Client: The target is Putative prophage PSSB64-02, Orf2, from Pseudomonas: MTGLDPLADWNRRIDDRGSFLAEPEQHRQRLIDLARAALTEGQVCSEEFGEMLELLDCAKIWAEVELAEAEEIGLFVGRTPGEGK

The starting antibody Fv, numbered sequentially along each chain, is: VH: EVQLVQSGAEVKKPGASVKVSCKASGYSVRVFEIHWVRQAPGQGLEWIGGILPLFGEIKYRQKFQGRVTMTADTSTSTVYMELSSLRSEDTAVYYCAKFFQISHPGTHVVASKVWGQGTLVTVSS VL: DVQVTQSPSSLSASVGDRVTITCRSSQSLQDSNGNNYLSWYLHKPGKAPQLLIYEGSSRFSGVPDRFSGSGSGTDFTLTISSLQPEDFATYYCMQGYDYPFTFGQGTKVEIK

The predicted pose of the binder on its target:
């Protein structure tokens, strides 16, 4: 729950779809940092760390597809740099 | 462009099971929220359930709970809906559709632009 | 469960007529930001449903201007300002606010 438990923080933030949609790459990078911290502190093994990174790539792709579909159906009015991507 | 291609028509007897496939192109099905909707002859559209493999989310309409199973195979980019203990009233065209959501995990959907072509399942003796 | 009820169940109209279809929800479909999770679809036999309107009033890209959606909260309306031959179909509203997602019973628009 605190910055002293990287795995718990990662688990909480992986479900934060709003942050993924708002800033897909930035949110992915924050979660990579948490996953690396969890690995360093022995909370996950290297295989689990690899799985976490793969999930983050999929979540970013999910967010980018959702944003592209929203733009296609006209959900966003005009293009705002960095917000609709 | 995302496209959804469904398996072909099926004829089943009462008591059997049917498994309909829905293959996605463009991206892995793991990142799609895929829902199933059916239309029985002379009836309206009925939501059956949905799956979003990325977040481990599966929801079924209560009417189908215990008879429906939705799964995803990421290696073939395919979602499946299996309906068991078939009855004559399960005769319908079954559609898969990619629903779009932005606001909350698994809570709201906006709409669906992308639909499969439909799969006719006929249950008769 | 959230129920949506369409009115009328069917109607007969001529090319050029103005058509109005209503959809009433058993509870509000509006979130705290003001977004309405109500969409409208056109459905013809043998074809997949086609999206017309999302979020109550937003026309999907490529949908003709004669289609418009209005309303908020619990009461929504689809209007076809001048019916065309290709518009004879069944129309459905769908609420996407909460599970289970539900469709109205449909409104069949037939040629008079």
């Amino acid at each position: 729950m605190t910055g002293l438990d990287p795995l718990a923080d990662w688990n909480r933030r992986i479900d934060d779809r709003g942050s993924f949609l708002a800033e897909p790459e930035q949110h992915r990078q924050r979660l990579i940092d948490l996953a690396r911290a969890a690995l360093t502190e022995g909370q996950v093994c290297s295989e689990e760390f690899g799985e976490m990174l793969e999930l983050l790539d999929c979540a970013k792709i999910w967010a980018e597809v959702e944003l592209a579909e929203a733009e296609e159906i006209g959900l966003f009015v005009g293009r705002t740099p960095g917000e609709g991507k | 462009e995302v496209q959804l291609v469904q398996s072909g028509a099926e004829v089943k007897k009462p008591g059997a099971s049917v498994k309909v496939s829905c293959k996605a192109s463009g991206y892995s099905v793991r990142v799609f929220e895929i829902h199933w909707v059916r239309q029985a002859p002379g009836q309206g559209l009925e939501w059956i359930g949905g799956i979003l493999p990325l977040f481990g989310e599966i929801k079924y309409r209560q009417k189908f709970q215990g008879r429906v199973t939705m799964t995803a195979d990421t290696s073939t980019s395919t979602v499946y809906m299996e309906l068991s203990s078939l009855r004559s009233e399960d005769t319908a065209v079954y559609y898969c559709a990619k629903f779009f959501q932005i606001s909350h995990p698994g809570t709201h959907v906006v709409a669906s632009k992308v639909w499969g072509q439909g799969t006719l399942v006929t249950v008769s003796s | 469960d959230v129920q949506v009820t369409q009115s009328p169940s069917s109607l007969s109209a001529s090319v050029g007529d103005r058509v109005t279809i209503t959809c009433r929800s058993s509870q509000s479909l509006q979130d705290s930001n003001g977004n309405n999770y109500l969409s409208w679809y056109l459905h013809k036999p043998g074809k997949a449903p086609q999206l017309l309107i999302y979020e109550g009033s937003s026309r999907f890209s490529g949908v003709p201007d004669r289609f418009s959606g209005s309303g908020s909260g619990t009461d929504f309306t689809l209007t076809i300002s001048s019916l065309q031959p290709e518009d004879f179909a069944t129309y459905y509203c769908m609420q996407g606010y909460d599970y289970p997602f539900t469709f109205g019973q449909g409104t069949k628009v037939e040629i008079k």

Consultant: All structures and binding effects discussed here are computed, not measured.

Client: The first round is heavy Phe100→Leu, in CDR-H3. The phenylalanine rests against target Glu66, Glu69, Ala70, Ile73 and Leu75. What happens?

Consultant: Predicted affinity is about unchanged, so the start remains our reference, the best design so far. Leucine keeps those contacts except Leu75, suggesting the ring is dispensable.

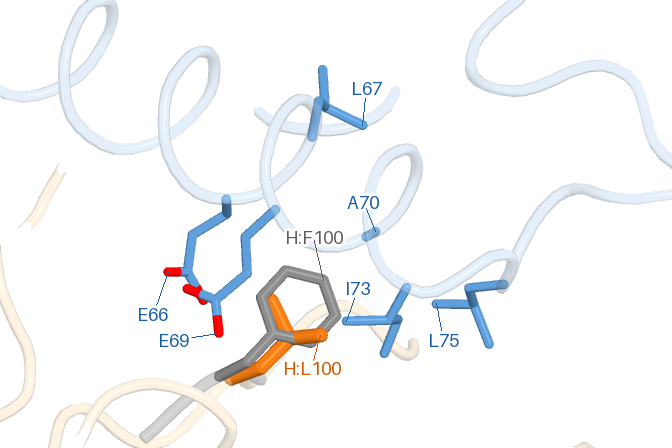
Heavy Phe100→Leu, with the old side chain gray, the new one orange, and target Glu66, Leu67, Glu69, Ala70, Ile73 and Leu75 blue. Only one of the repeated predictions is pictured each time, with dashes for its possible hydrogen bonds; the discussion ignores those that don't recur across predictions.

Client: What about heavy His104→Leu, in the same loop? The histidine has no steady target contact.

Consultant: It ranks lower. The complex cannot be modelled reliably, so contacts do not explain why.

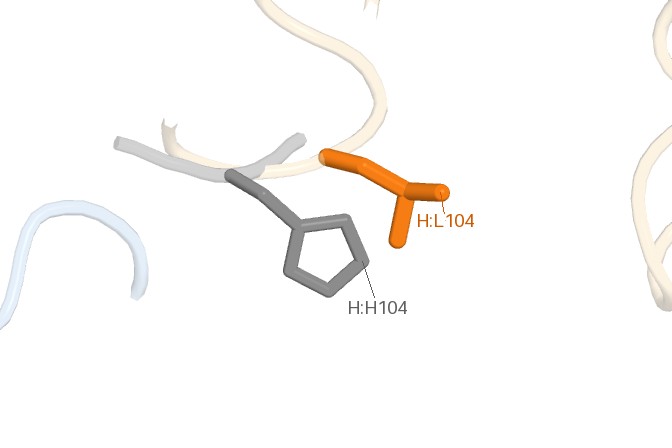
Heavy His104→Leu, with no target residue close enough to draw.

Client: Heavy Lys113, also in CDR-H3, lies against target Glu72 and forms a salt bridge with it. How does Lys113→Ala fare?

Consultant: Predicted affinity decreases. No dependable binding geometry emerges, but alanine cannot pair with a charge, which is a plausible cause.

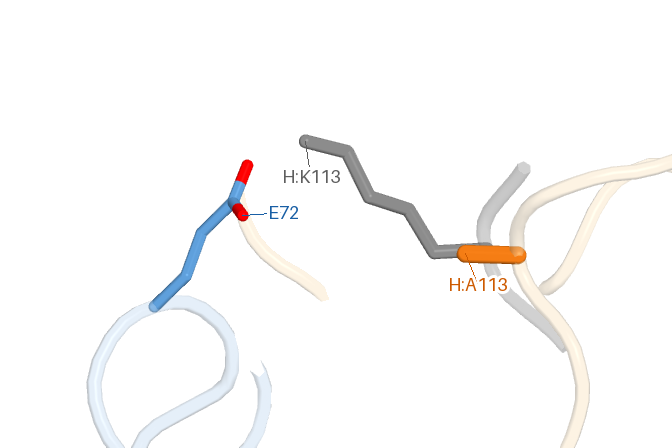
Heavy Lys113→Ala beside target Glu72.

Client: And heavy Pro105→Leu? This CDR-H3 proline touches target Arg17.

Consultant: That variant is expected to be a weaker binder. Its placement on the target is uncertain; proline's restricted backbone may help shape the loop.

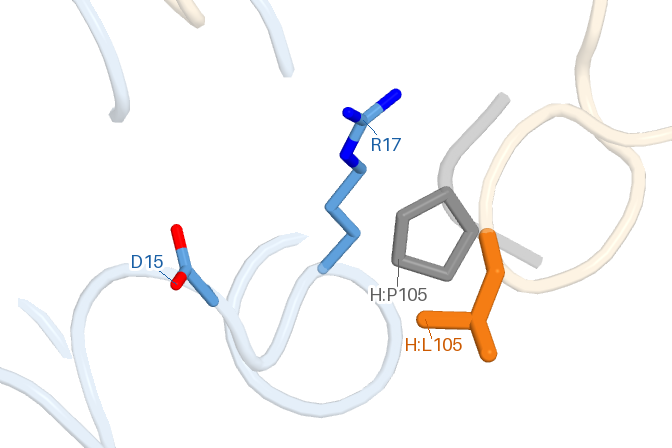
Heavy Pro105→Leu near target Asp15 and Arg17.

Client: Heavy Lys98→Arg changes a CDR-H3 residue that forms salt bridges with target Glu66 and Glu69. What is the result?

Consultant: It is predicted to diminish binding, leaving the start as the reference. There is no trustworthy model of its contacts. Since the charge is retained, arginine's bulkier tip may be the difficulty.

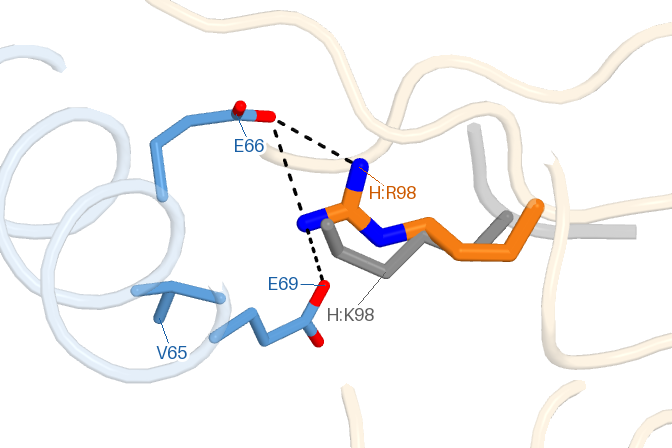
Heavy Lys98→Arg with target Val65, Glu66 and Glu69.

Client: This round combines heavy Leu54→Val/Phe100→Leu. Leu54, in CDR-H2, touches target Leu55, Cys58, Ala59 and Trp62, while Phe100 lies along the target stretch from Glu66 to Leu75.

Consultant: Predicted affinity increases greatly, and this becomes the reference. Val54 keeps all but target Leu55, and Leu100 again gives up Leu75. Heavy Phe32 gains target Val65 and heavy Phe55 gains target Ala59, although heavy Glu33 nears the like-charged target Glu66. Because Leu100 alone made little difference, valine appears to matter, by itself or together with it. Its shorter side chain may let the loop sit better against the helix.

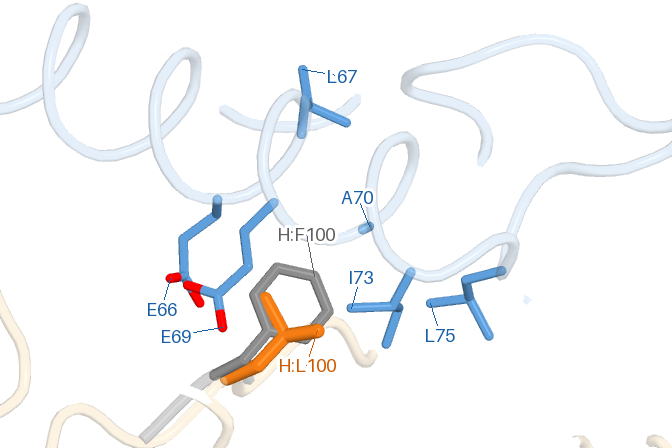
Heavy Phe100→Leu among target Glu66, Glu69, Ala70, Ile73 and Leu75.

Client: How about light Phe60→Val, in CDR-L2, where the ring contacts target Ile73?

Consultant: The replacement is predicted to boost binding and is carried forward. Valine still touches Ile73, and neighboring light Ser61 now hydrogen-bonds to that residue's backbone in place of light Tyr54. Light Glu55 loses target Leu75. A smaller side chain probably lets the backbones approach each other.

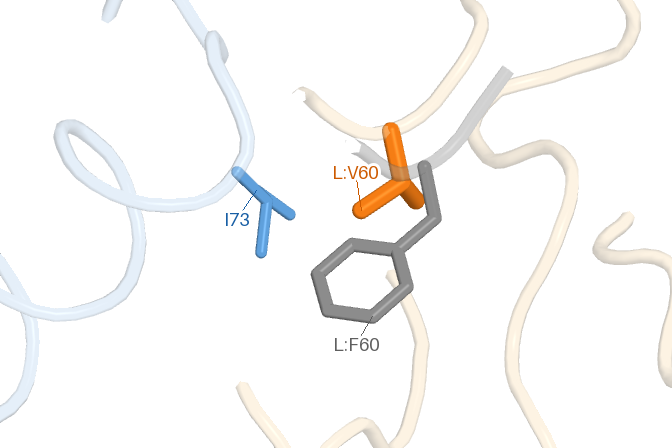
Light Phe60→Val beside target Ile73.

Client: Next is heavy Val54→Tyr/light Ser61→Tyr. The valine sits against target Cys58, Ala59 and Trp62, and the serine makes those hydrogen bonds to Ile73.

Consultant: The pair ranks far lower. Heavy Tyr54 bonds to the backbone of target Ile14 and touches Leu55 and Ala59, but leaves Cys58 and Trp62. Light Tyr61 retains the backbone-to-backbone bond and contacts target Ile73, Gly74 and Val77. Crowding at heavy 54 is plausible, but neither replacement is tested alone.

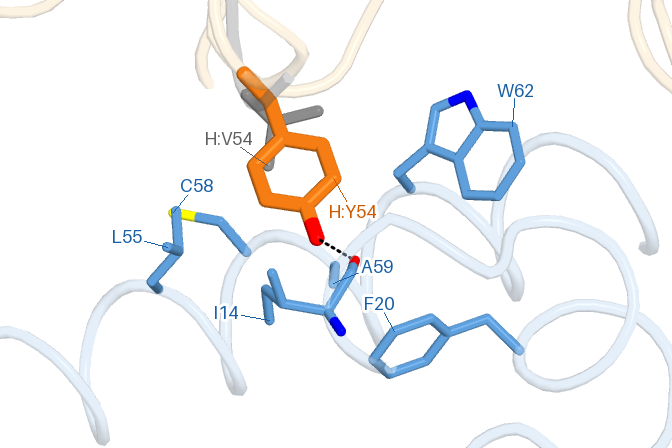
Heavy Val54→Tyr with target Ile14, Leu55, Cys58, Ala59 and Trp62.

Client: What of heavy Tyr27→Met/Pro105→Glu? Tyr27, in CDR-H1, covers target Ile61 and Val65; Pro105 has no steady contact in this reference.

Consultant: The ranking hardly moves, and the reference stays. Methionine keeps only Val65, and glutamate finds no lasting partner. Both positions seem tolerant here, unless their effects cancel.

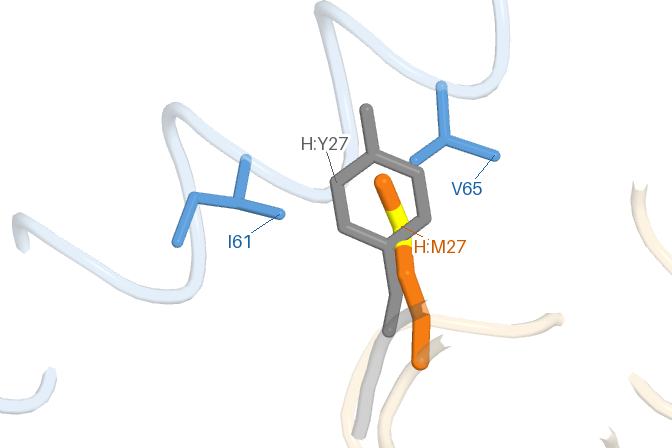
Heavy Tyr27→Met near target Ile61 and Val65.

Client: Heavy Phe55, in CDR-H2, contacts target Arg17, Ala59 and Trp62. What does Phe55→Ile do?

Consultant: Predicted affinity decreases sharply. Isoleucine trades those partners for target Leu55, and heavy Val54 loses Trp62 too, although heavy Glu33 gains a salt bridge to Arg17. A flat aromatic ring likely suits arginine and tryptophan neighbors in a way a branched chain cannot.

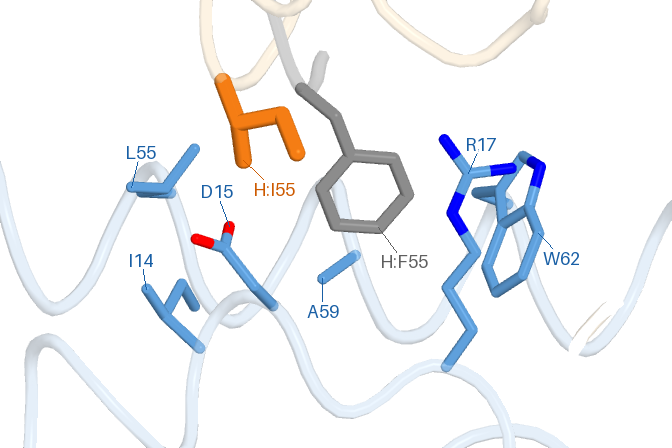
Heavy Phe55→Ile with target Arg17, Leu55, Ala59 and Trp62.

Client: Light Tyr54→Asn is in the framework. The tyrosine touches target Ile73, Leu75 and Lys85, and hydrogen-bonds to the backbone of Gly74 and Leu75.

Consultant: Expected binding is much the same, so tyrosine stays. Asparagine touches Ile73 and bonds to its backbone, while light Ser61 loses its bonds there and light Glu55 regains target Leu75. These exchanges may roughly balance.

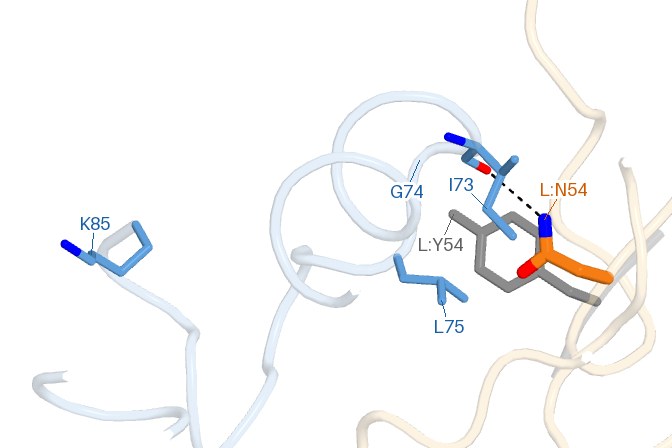
Light Tyr54→Asn with target Ile73, Gly74, Leu75 and Lys85.

Client: And heavy Glu57→Thr? This CDR-H2 glutamate forms a salt bridge with target Arg17.

Consultant: It ranks about level with the reference and is not adopted. Threonine hydrogen-bonds to Arg17, so a neutral polar partner seems sufficient.

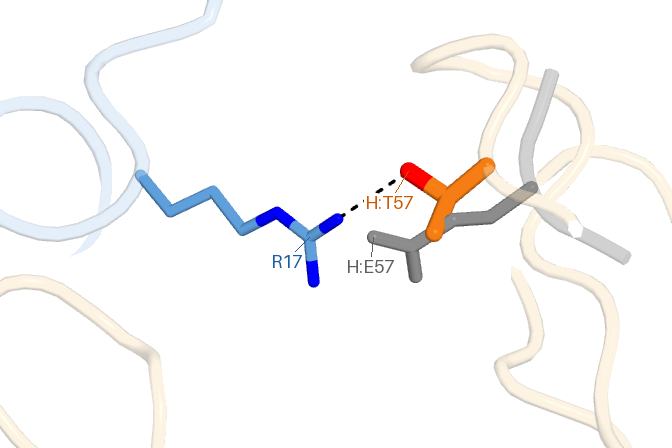
Heavy Glu57→Thr beside target Arg17.

Client: Now heavy Lys98→Arg/Leu100→Phe. The lysine pairs with target Glu66 and Glu69, and the leucine lies against both of them and Ala70.

Consultant: This is expected to be a much weaker binder. Arginine keeps both salt bridges, and phenylalanine touches Glu69, Ala70 and Ile73, so the contacts explain little. Arginine also ranked lower alone, and two larger neighbors may crowd the helix, but their shares cannot be separated here.

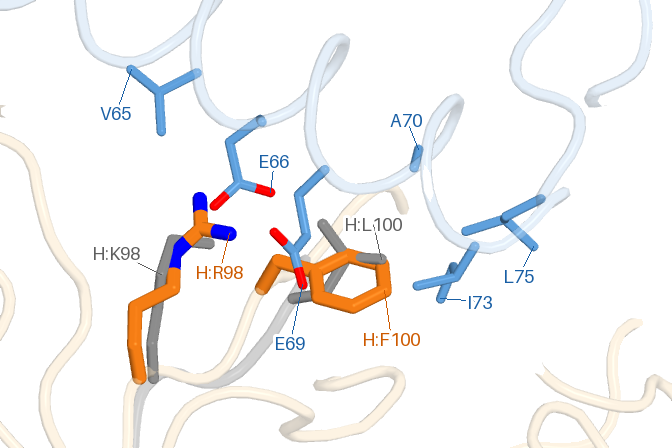
Heavy Lys98→Arg/Leu100→Phe with target Val65, Glu66, Glu69, Ala70, Ile73 and Leu75.

Client: What about heavy Tyr27→Phe, where the tyrosine meets target Ile61 and Val65?

Consultant: Predicted affinity holds steady, and the reference is unchanged. Phenylalanine preserves both contacts, suggesting the hydroxyl adds little.

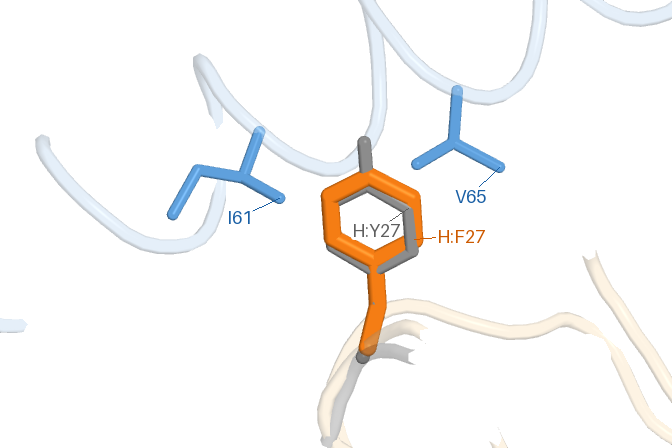
Heavy Tyr27→Phe near target Ile61 and Val65.

Client: Heavy Val31, in CDR-H1, nestles against target Cys58, Ile61 and Trp62. How does Val31→Glu compare?

Consultant: It is predicted to diminish binding, so valine stays. Glutamate reaches the same residues, but placing a charge on that hydrophobic patch probably costs it favorable interactions with water.

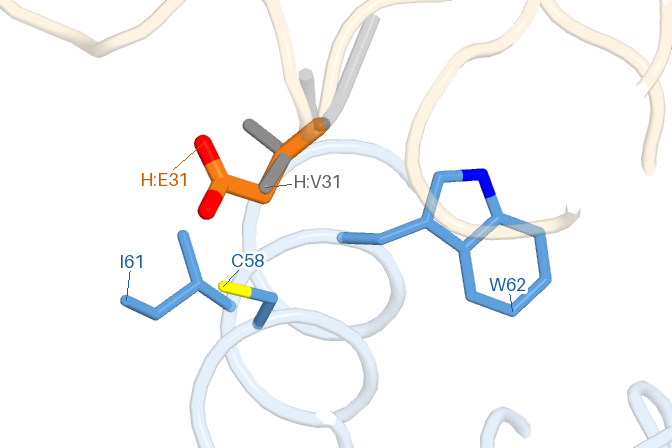
Heavy Val31→Glu with target Cys58, Ile61 and Trp62.

Client: And its neighbor, heavy Phe32→Leu? The ring leans on target Val65.

Consultant: This ranks higher and becomes the reference. Leucine only grazes Val65, so added contact does not explain the gain; relief of crowding is one possibility.

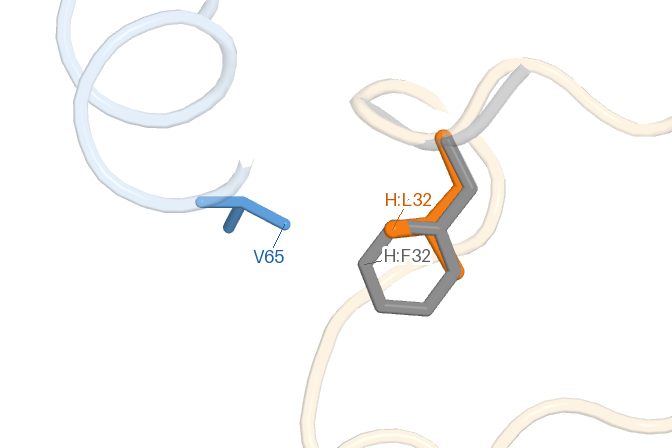
Heavy Phe32→Leu beside target Val65.

Client: Which design is best overall?

Consultant: The one with heavy Phe32→Leu/Leu54→Val/Phe100→Leu and light Phe60→Val. It ranks far higher than the start, and its interface is predicted with confidence: VH: EVQLVQSGAEVKKPGASVKVSCKASGYSVRVLEIHWVRQAPGQGLEWIGGILPVFGEIKYRQKFQGRVTMTADTSTSTVYMELSSLRSEDTAVYYCAKFLQISHPGTHVVASKVWGQGTLVTVSS VL: DVQVTQSPSSLSASVGDRVTITCRSSQSLQDSNGNNYLSWYLHKPGKAPQLLIYEGSSRVSGVPDRFSGSGSGTDFTLTISSLQPEDFATYYCMQGYDYPFTFGQGTKVEIK

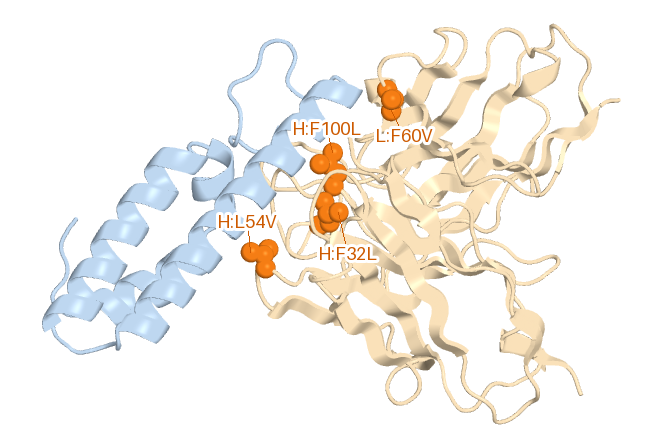
The whole final complex, with the target pale blue, the binder pale orange and side chains that differ from the start as orange spheres.

Client: What does this target want from a binder?

Consultant: On the helical patch formed by target Cys58, Ala59, Ile61 and Trp62, the predictions favor compact hydrophobic residues, namely valine at heavy 31 and 54. They also favor an aromatic ring at heavy 55, against target Arg17 and Trp62. The acidic stretch suits lysines: heavy 98 for target Glu66 and Glu69, and heavy 113 for Glu72. At target Ile73, valine is preferred at light 60, with light Ser61 bonding to the target backbone.

Leucine is favored over phenylalanine at heavy 32, while leucine at heavy 100 is part of a gain only in combination. Heavy 27, heavy 57 and light 54 tolerate the alternatives tried.

The predictions argue against glutamate at heavy 31, isoleucine at heavy 55, arginine at heavy 98, alanine at heavy 113, leucine at heavy 104 or 105, and tyrosines together at heavy 54 and light 61. Overall, they favor modest side chains that fit closely, with the ring at heavy 55 and both lysines retained.